Side-chain changes in a minibinder against a clan AA aspartic protease

The target is a clan AA aspartic protease from Pseudomonadota, or possibly one domain of it. Its site combines strands, loops and a short helical stretch, with both hydrophobic and charged side chains on offer.

Target sequence: MGLVYQHIRLSNAANPQMEEIDAKALVDSGAIDLCIPALVAKQLKLEAIEQRIVTFADGRKEAVDYVGPVKVEVFGRHAFTGAMVMGDVVLLGAIPMESMDVLVDPRRMQLIPNPENPNIPGALAMGVRAVRKDSE

The starting binder has 65 residues in three helices: SETPEERRARRRARHVARLIRIIRKSGIDADLTRYIIEILAEYAGEGYYDRAIRVLEEQLARLEQ

Folding the sequences together gives this model.
Amino acid sequence: MGLVYQHIRLSNAANPQMEEIDAKALVDSGAIDLCIPALVAKQLKLEAIEQRIVTFADGRKEAVDYVGPVKVEVFGRHAFTGAMVMGDVVLLGAIPMESMDVLVDPRRMQLIPNPENPNIPGALAMGVRAVRKDSE
Amino acid sequence: SETPEERRARRRARHVARLIRIIRKSGIDADLTRYIIEILAEYAGEGYYDRAIRVLEEQLARLEQ
């Protein structure tokens, strides 16, 4: 299985007059948060709200800046979230994916809107799995 | 064990709590606060941002005193 990339729009939600950027994001549902490189955070003039301790898979811990608010937009859907300032590629993690109701189609290896809610993003409602079974 | 739906709900709650903290620290003015409320309210995901909207509405009321 190859890597999934998706062009997304990023902007500083606290300063909507600033120019948005197009970022080629690595889609990684194994990551939890949106992650952006320091250069992207600087370009968007995102200020650090706090620092967060990140534990990497090897057990190493680092303090990274947590910045925001960031607006993420793809497929006419949007998320408002903070971002970890780390790495050299934009990572689109589970939180922004879930808030926009988008997922990876494993057959096409593409990010798509959730096929159960193709026009309007769905929200999680506890215990409604049986209601959606005919939409396959 | 946690179902996929329970995991998603837990992440949603965490996401909304973090967003509330970011908004409170950002020092945004009344006009921007109203703009963000309008955008979050257009999200059709059945109240995903409802808690954040309530916080922003309280902030807007304080800013307009």
């Amino acid at each position: 299985m190859g890597l999934v990339y998706q062009h997304i729009r990023l902007s500083n939600a606290a300063n909507p007059q600033m120019e948005e950027i197009d970022a080629k994001a690595l889609v990684d549902s194994g990551a939890i948060d949106l992650c952006i490189p320091a250069l992207v955070a600087k370009q968007l003039k995102l200020e650090a709200i706090e620092q967060r301790i990140v534990t990497f898979a090897d057990g190493r811990k680092e303090a990274v800046d947590y910045v925001g608010p960031v607006k993420v937009e793809v497929f006419g859907r949007h998320a408002f979230t903070g971002a970890m300032v780390m790495g050299d590629v934009v990572l689109l993690g589970a939180i922004p994916m879930e808030s926009m109701d988008v997922l990876v189609d494993p057959r096409r290896m593409q990010l798509i809107p959730n096929p159960e809610n193709p026009n309007i993003p769905g929200a999680l409602a506890m215990g409604v799995r049986a209601v959606r079974k005919d939409s396959e | 064990s946690e179902t996929p739906e329970e995991r998603r709900a837990r992440r949603r709650a965490r996401h909304v709590a973090r967003l509330i903290r970011i908004i409170r620290k950002s020092g945004i003015d009344a006009d921007l606060t109203r703009y963000i409320i309008e955008i979050l309210a257009e999200y059709a995901g059945e109240g995903y941002y409802d808690r954040a909207i309530r916080v922003l509405e309280e902030q807007l009321a304080r800013l307009e005193q």

All structures and changes in binding described here are computed, and none is measured. Each mutant is built on the running best, initially the starting binder, and compared with it.

The first mutant changes binder histidine 15 to proline, tyrosine 43 to phenylalanine and glycine 45 to glutamate. His15, in helix 1, hydrogen-bonds to the target's Phe80 backbone and rests against Thr81 and Ile95. Tyr43, in helix 2, bonds to the target's Ser99 backbone and contacts Pro121, which loop residue Gly45 grazes. In silico, affinity declines sharply. No reliable bound arrangement emerges. Proline probably disrupts the helix, although the three changes cannot be separated.

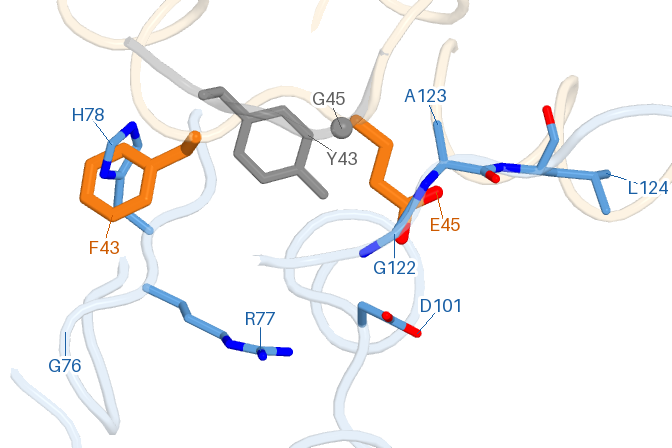
Tyrosine 43 to phenylalanine and glycine 45 to glutamate, with old side chains gray, new ones orange, and target residues including His78, Asp101 and Gly122 blue. These views use one predicted model apiece and draw its polar contacts as dashes; the description keeps to bonds found in a majority of the models.

Leucine 32 to glutamate replaces a helix 2 residue lying against target Ala14 and Pro16. The change is predicted to be binding-neutral and is not kept. Glu32 only brushes Ala14, suggesting that the leucine's packing contributes little.

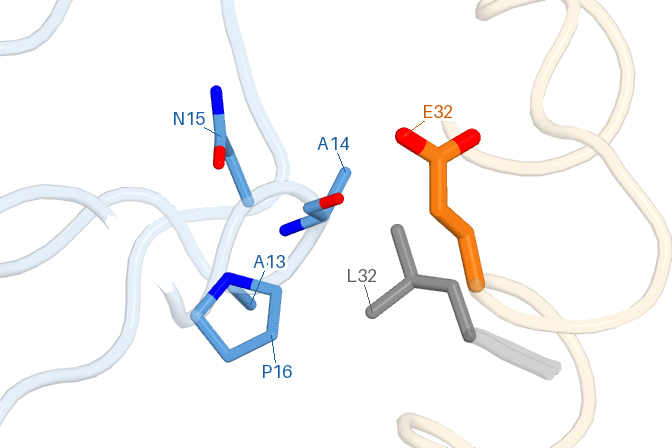
Leucine 32 to glutamate, beside target Ala14 and Pro16.

Isoleucine 39 to glutamate alters a helix 2 contact with target Phe80. The modelled hold on the target tightens greatly, and this becomes the running best. Glu39 still meets Phe80, and adds a salt bridge to target Lys71 and a backbone hydrogen bond with His78. Its carbon stem likely preserves the packing while its polar tip gives the lysine a partner.

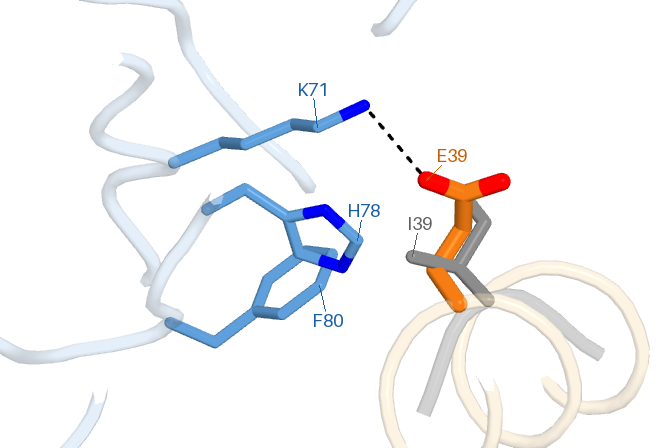
Isoleucine 39 to glutamate, with target Lys71, His78 and Phe80.

Glutamate 46 to methionine affects a loop residue that skims target Ala125. The change is computed to be strongly affinity-reducing and is dropped. The binder has no dependable placement, and so faint an original contact does not explain the loss.

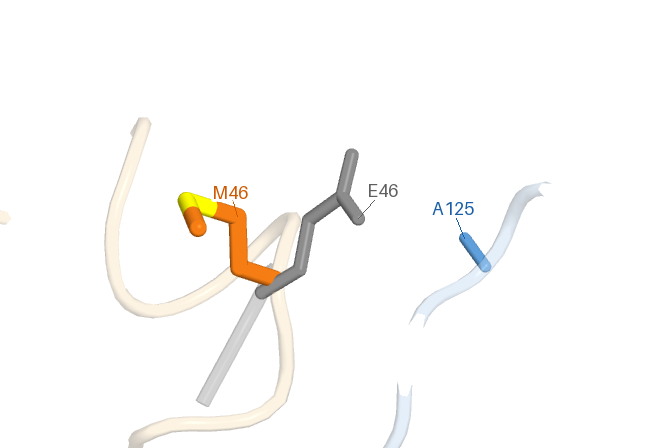
Glutamate 46 to methionine, near target Ala125.

Tyrosine 49 to glutamine replaces a helix 3 residue that hydrogen-bonds to the target's Phe80 backbone. It is predicted to yield a much looser binder, so Tyr49 stays. The complex cannot be modelled with confidence. Glutamine can also donate a hydrogen bond, but may lack the necessary reach and aromatic bulk.

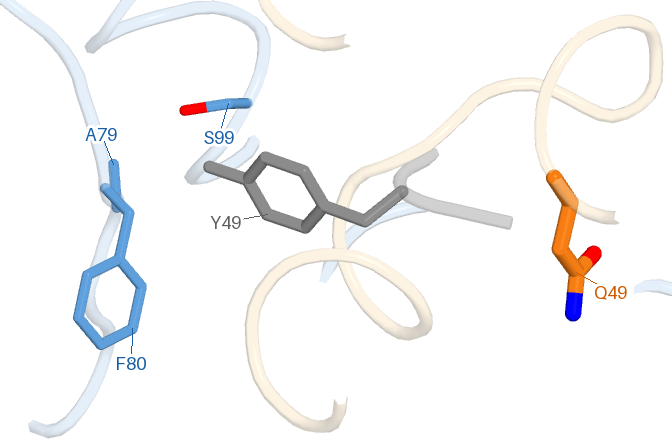
Tyrosine 49 to glutamine, with target Ala79, Phe80 and Ser99.

The next mutant combines arginine 8 to tyrosine, isoleucine 28 to valine and tyrosine 43 to lysine. In the running best, these helix 1, loop and helix 2 residues touch target Glu98, Ala14 and His78, respectively. Predicted affinity decreases steeply, and the mutant is discarded. Without a trustworthy structure, one guess is that Lys43 sits poorly near target Lys71, but any of the changes could be responsible.

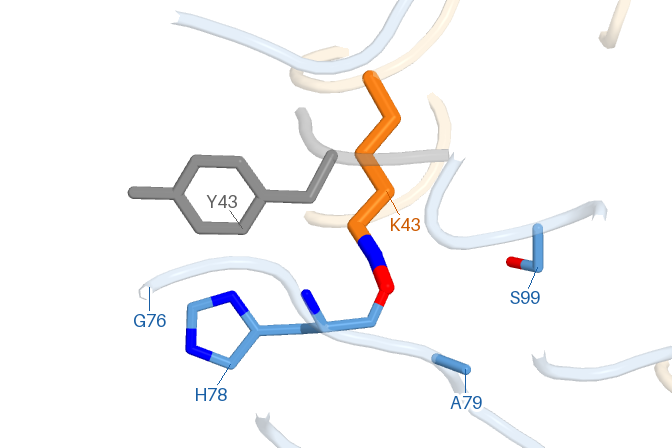
Tyrosine 43 to lysine, with target His78, Ala79 and Ser99.

Alanine 44 to glutamate changes a loop residue in light contact with target Pro121. In silico, affinity falls far below the running best, which stands. No clear binding mode appears, and perhaps a long, charged side chain is hard to accommodate at this point in the turn.

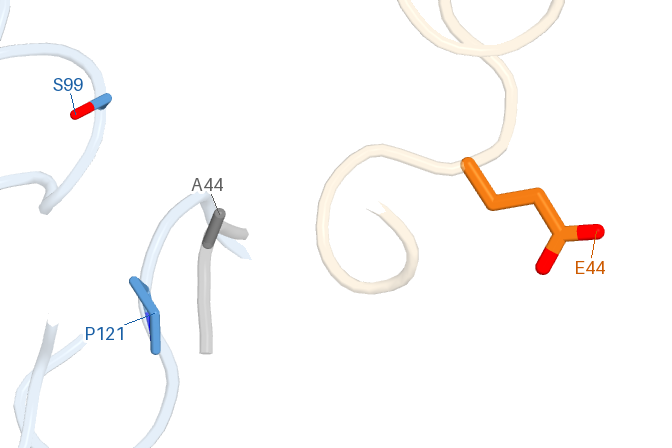
Alanine 44 to glutamate, near target Ser99 and Pro121.

Histidine 15 to glutamine, glutamate 39 to glutamine and tyrosine 43 to asparagine come together. On the target, His15 meets Phe80, Thr81 and Ile95, Glu39 meets Lys71, His78 and Phe80, and Tyr43 leans on His78. The combination is predicted to disfavor binding heavily and is set aside. Its geometry is uncertain, but removing two rings from the interface plausibly costs packing.

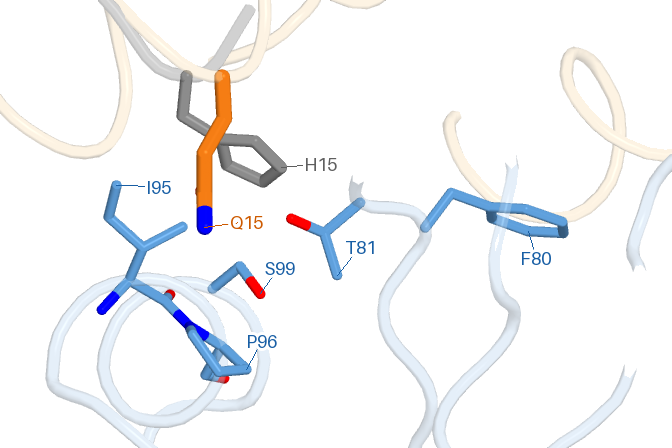
Histidine 15 to glutamine, with target Phe80, Thr81 and Ile95.

Another mutant joins leucine 32 to glutamate, alanine 44 to asparagine and glycine 45 to glutamate. Leu32 contacts target Ala14 and Pro16, Ala44 grazes target Pro121, and Gly45 has no lasting partner. The computed hold tightens, and all three enter the running best. Glu32 and Glu45 only brush the target, and Asn44 makes no consistent contact. However, the binder shifts, bringing its Tyr35 against target Ala13 and Ala14 and its Tyr43 against Phe80, while some contacts go, including Glu39's bond with His78. The benefit may come from this reseating, and no single change can claim it.

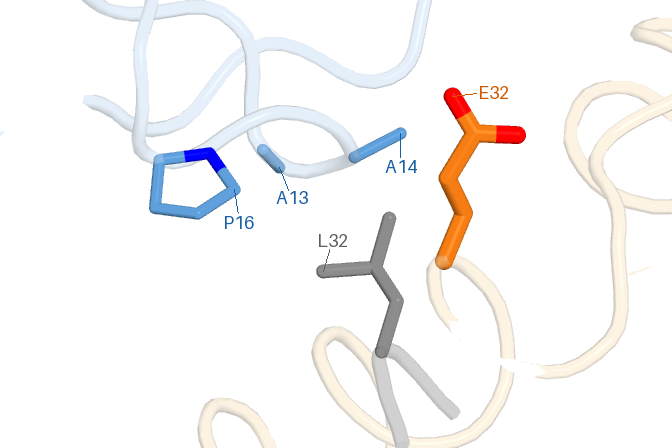
Leucine 32 to glutamate, with target Ala13, Ala14 and Pro16.

Tyrosine 35 to tryptophan enlarges the helix 2 ring covering target Ala13, Ala14 and Pro16. It yields a binder predicted to be equivalent to the running best, so Tyr35 stays. Trp35 keeps the Pro16 contact and hydrogen-bonds to the Ala13 backbone, apparently an even trade for the lost alanine packing.

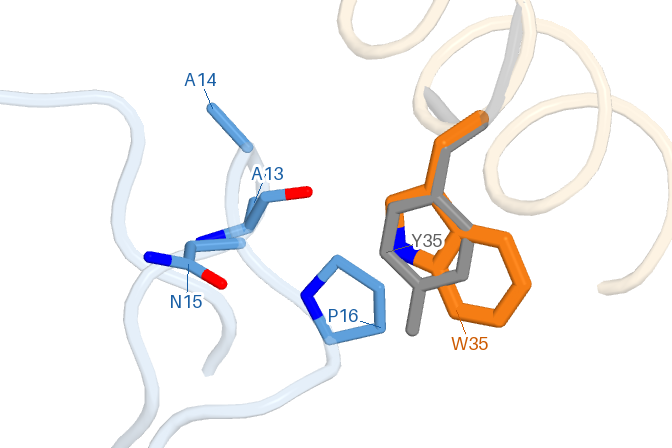
Tyrosine 35 to tryptophan, beside target Ala13 through Pro16.

Isoleucine 36 to leucine reshapes a helix 2 side chain touching target Ala14. Predicted affinity increases, and Leu36 is carried forward. It rests on target Ala13, and the binder shifts again. Its Arg14 and His15 engage target Glu98, while His15 releases the Phe80 backbone. Binder Arg18 loses a salt bridge to target Asp33 but also escapes the like charge of Arg52. Moving a side-chain branch seems to help by adjusting the whole interface.

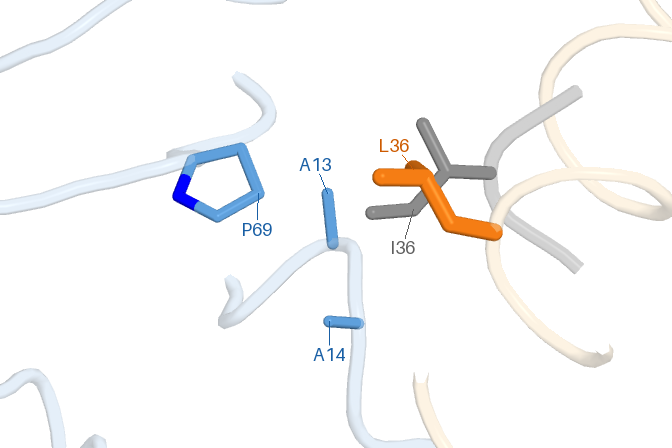
Isoleucine 36 to leucine, with target Ala13, Ala14 and Pro69.

Glutamate 39 to glutamine, now alone, neutralizes the residue that pairs with target Lys71 and lies against Phe80. The change is modelled as affinity-neutral, and Glu39 remains. Gln39 hydrogen-bonds to Lys71 and retains the packing, which suggests that a polar partner of this length matters more than a full charge.

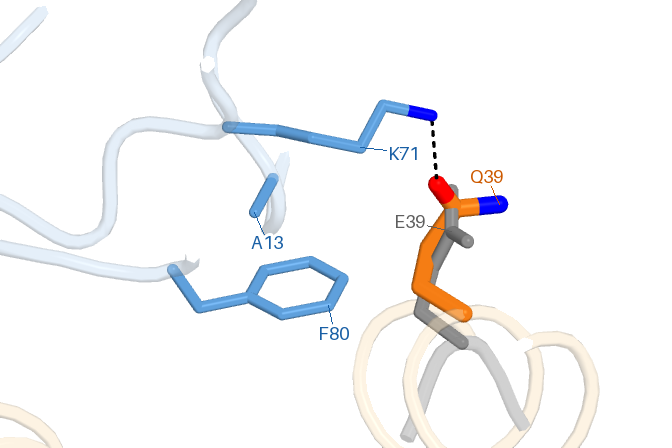
Glutamate 39 to glutamine, with target Lys71 and Phe80.

Serine 26 to arginine replaces a helix 1 residue just within reach of target Ile49, Gly68 and Pro69. The prediction is a far looser binder, and Ser26 is retained. No convincing complex forms in the model, possibly because arginine is too large for the gap.

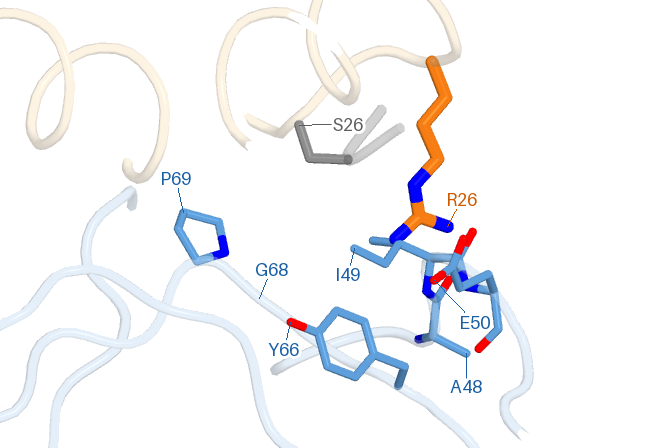
Serine 26 to arginine, near target Ile49, Gly68 and Pro69.

Histidine 15 to arginine alters the residue now hydrogen-bonded to target Glu98 and nestled against Ser99. Computed affinity decreases sharply, so His15 stays. The binder's position is unresolved. Although arginine could pair with glutamate, this spot may need a compact ring.

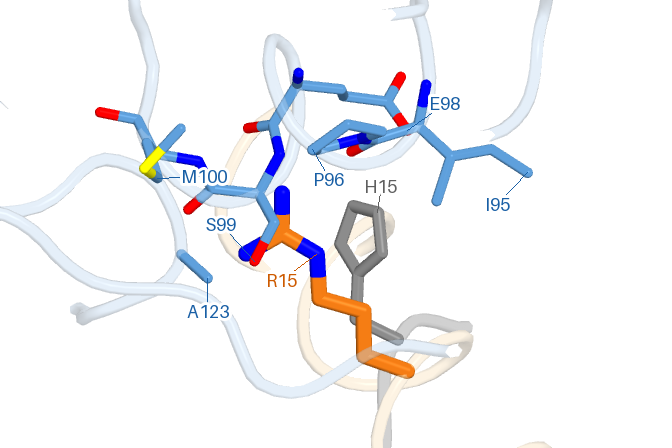
Histidine 15 to arginine, with target Ile95, Glu98 and Ser99.

Tyrosine 35 to isoleucine swaps the ring that now spans target Ala13 through Pro16 for a branched chain. In silico, affinity declines greatly, and the change is rejected. There is no firm structure to inspect, but since tryptophan is tolerated, this target loop probably prefers a broad aromatic face.

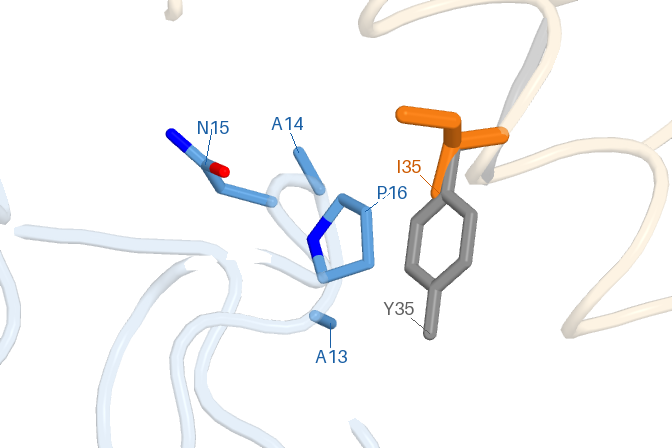
Tyrosine 35 to isoleucine, beside target Ala13 through Pro16.

Arginine 8 to proline changes a helix 1 residue that no longer has a stable target contact. It is predicted to disfavor binding strongly and is not adopted. No credible docking results. Proline lacks the backbone hydrogen a helix uses, so the damage is probably to the binder's own fold.

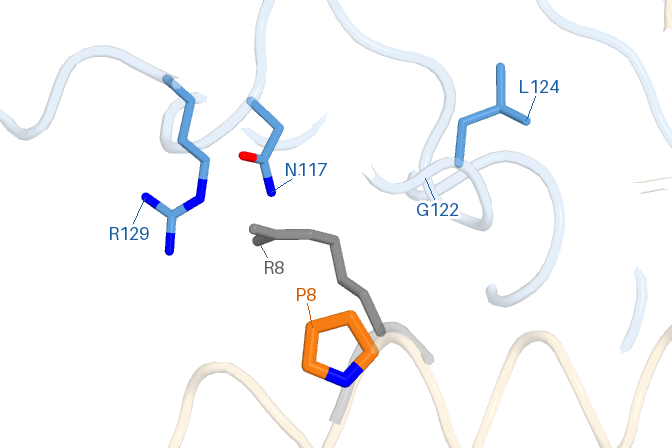
Arginine 8 to proline, with target Asn117, Gly122 and Leu124.

Isoleucine 28 to leucine modifies a loop contact with target Ala14. The modelled hold tightens, making this the running best. Leu28 still meets Ala14, but the binder moves: its Arg11 gains target Ser99 and Asp101, and its His15 trades Glu98 for Ala79. Binder Arg21 also moves away from target Arg52, so the gain may reflect better seating and less repulsion.

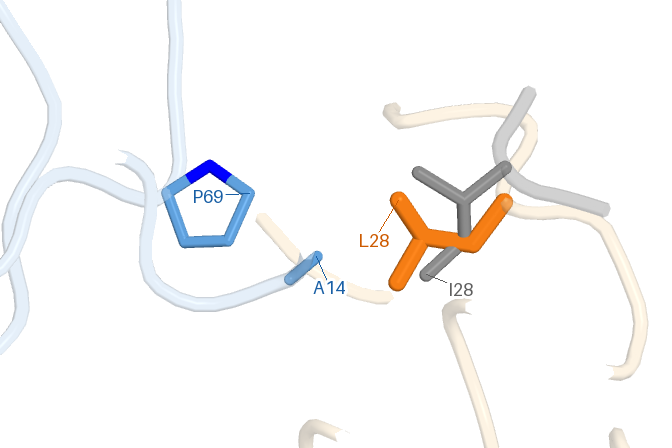
Isoleucine 28 to leucine, with target Ala14 and Pro69.

That mutant is the overall best, carrying Leu28, Glu32, Leu36, Glu39, Asn44 and Glu45. It is predicted to bind far better than the start, with a confidently modelled interface.

Final sequence: SETPEERRARRRARHVARLIRIIRKSGLDADETRYLIEELAEYNEEGYYDRAIRVLEEQLARLEQ

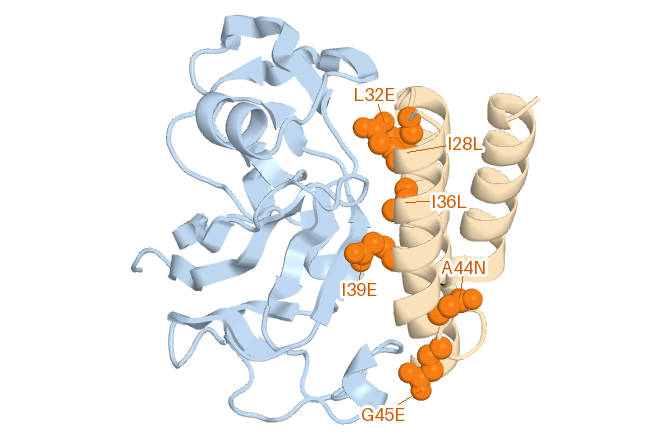
The whole final complex, with the target pale blue, the binder pale orange and side chains that differ from the start as orange spheres.

The predictions favor a binder that surrounds target Phe80, here with Leu19, Leu40, Tyr43 and Tyr49, while His15 bonds to its backbone. Beside this patch, binder position 39 does well with glutamate or glutamine facing target Lys71. The target loop from Ala13 to Pro16 favors an aromatic ring at binder position 35 and leucine over isoleucine at 28 and 36. In the final model, binder Arg11, Arg14, Arg18 and Lys25 also pair with the target's acidic Asp101, Glu98 and Glu50, though no mutant tests those binder positions.

The same predictions argue against proline in helix 1, arginine at binder position 15 or 26, glutamate at 44, methionine at 46, and giving up the ring at 35 or 49. Several of these positions hardly reach the target, so sparse contact does not mean that a residue is free to change.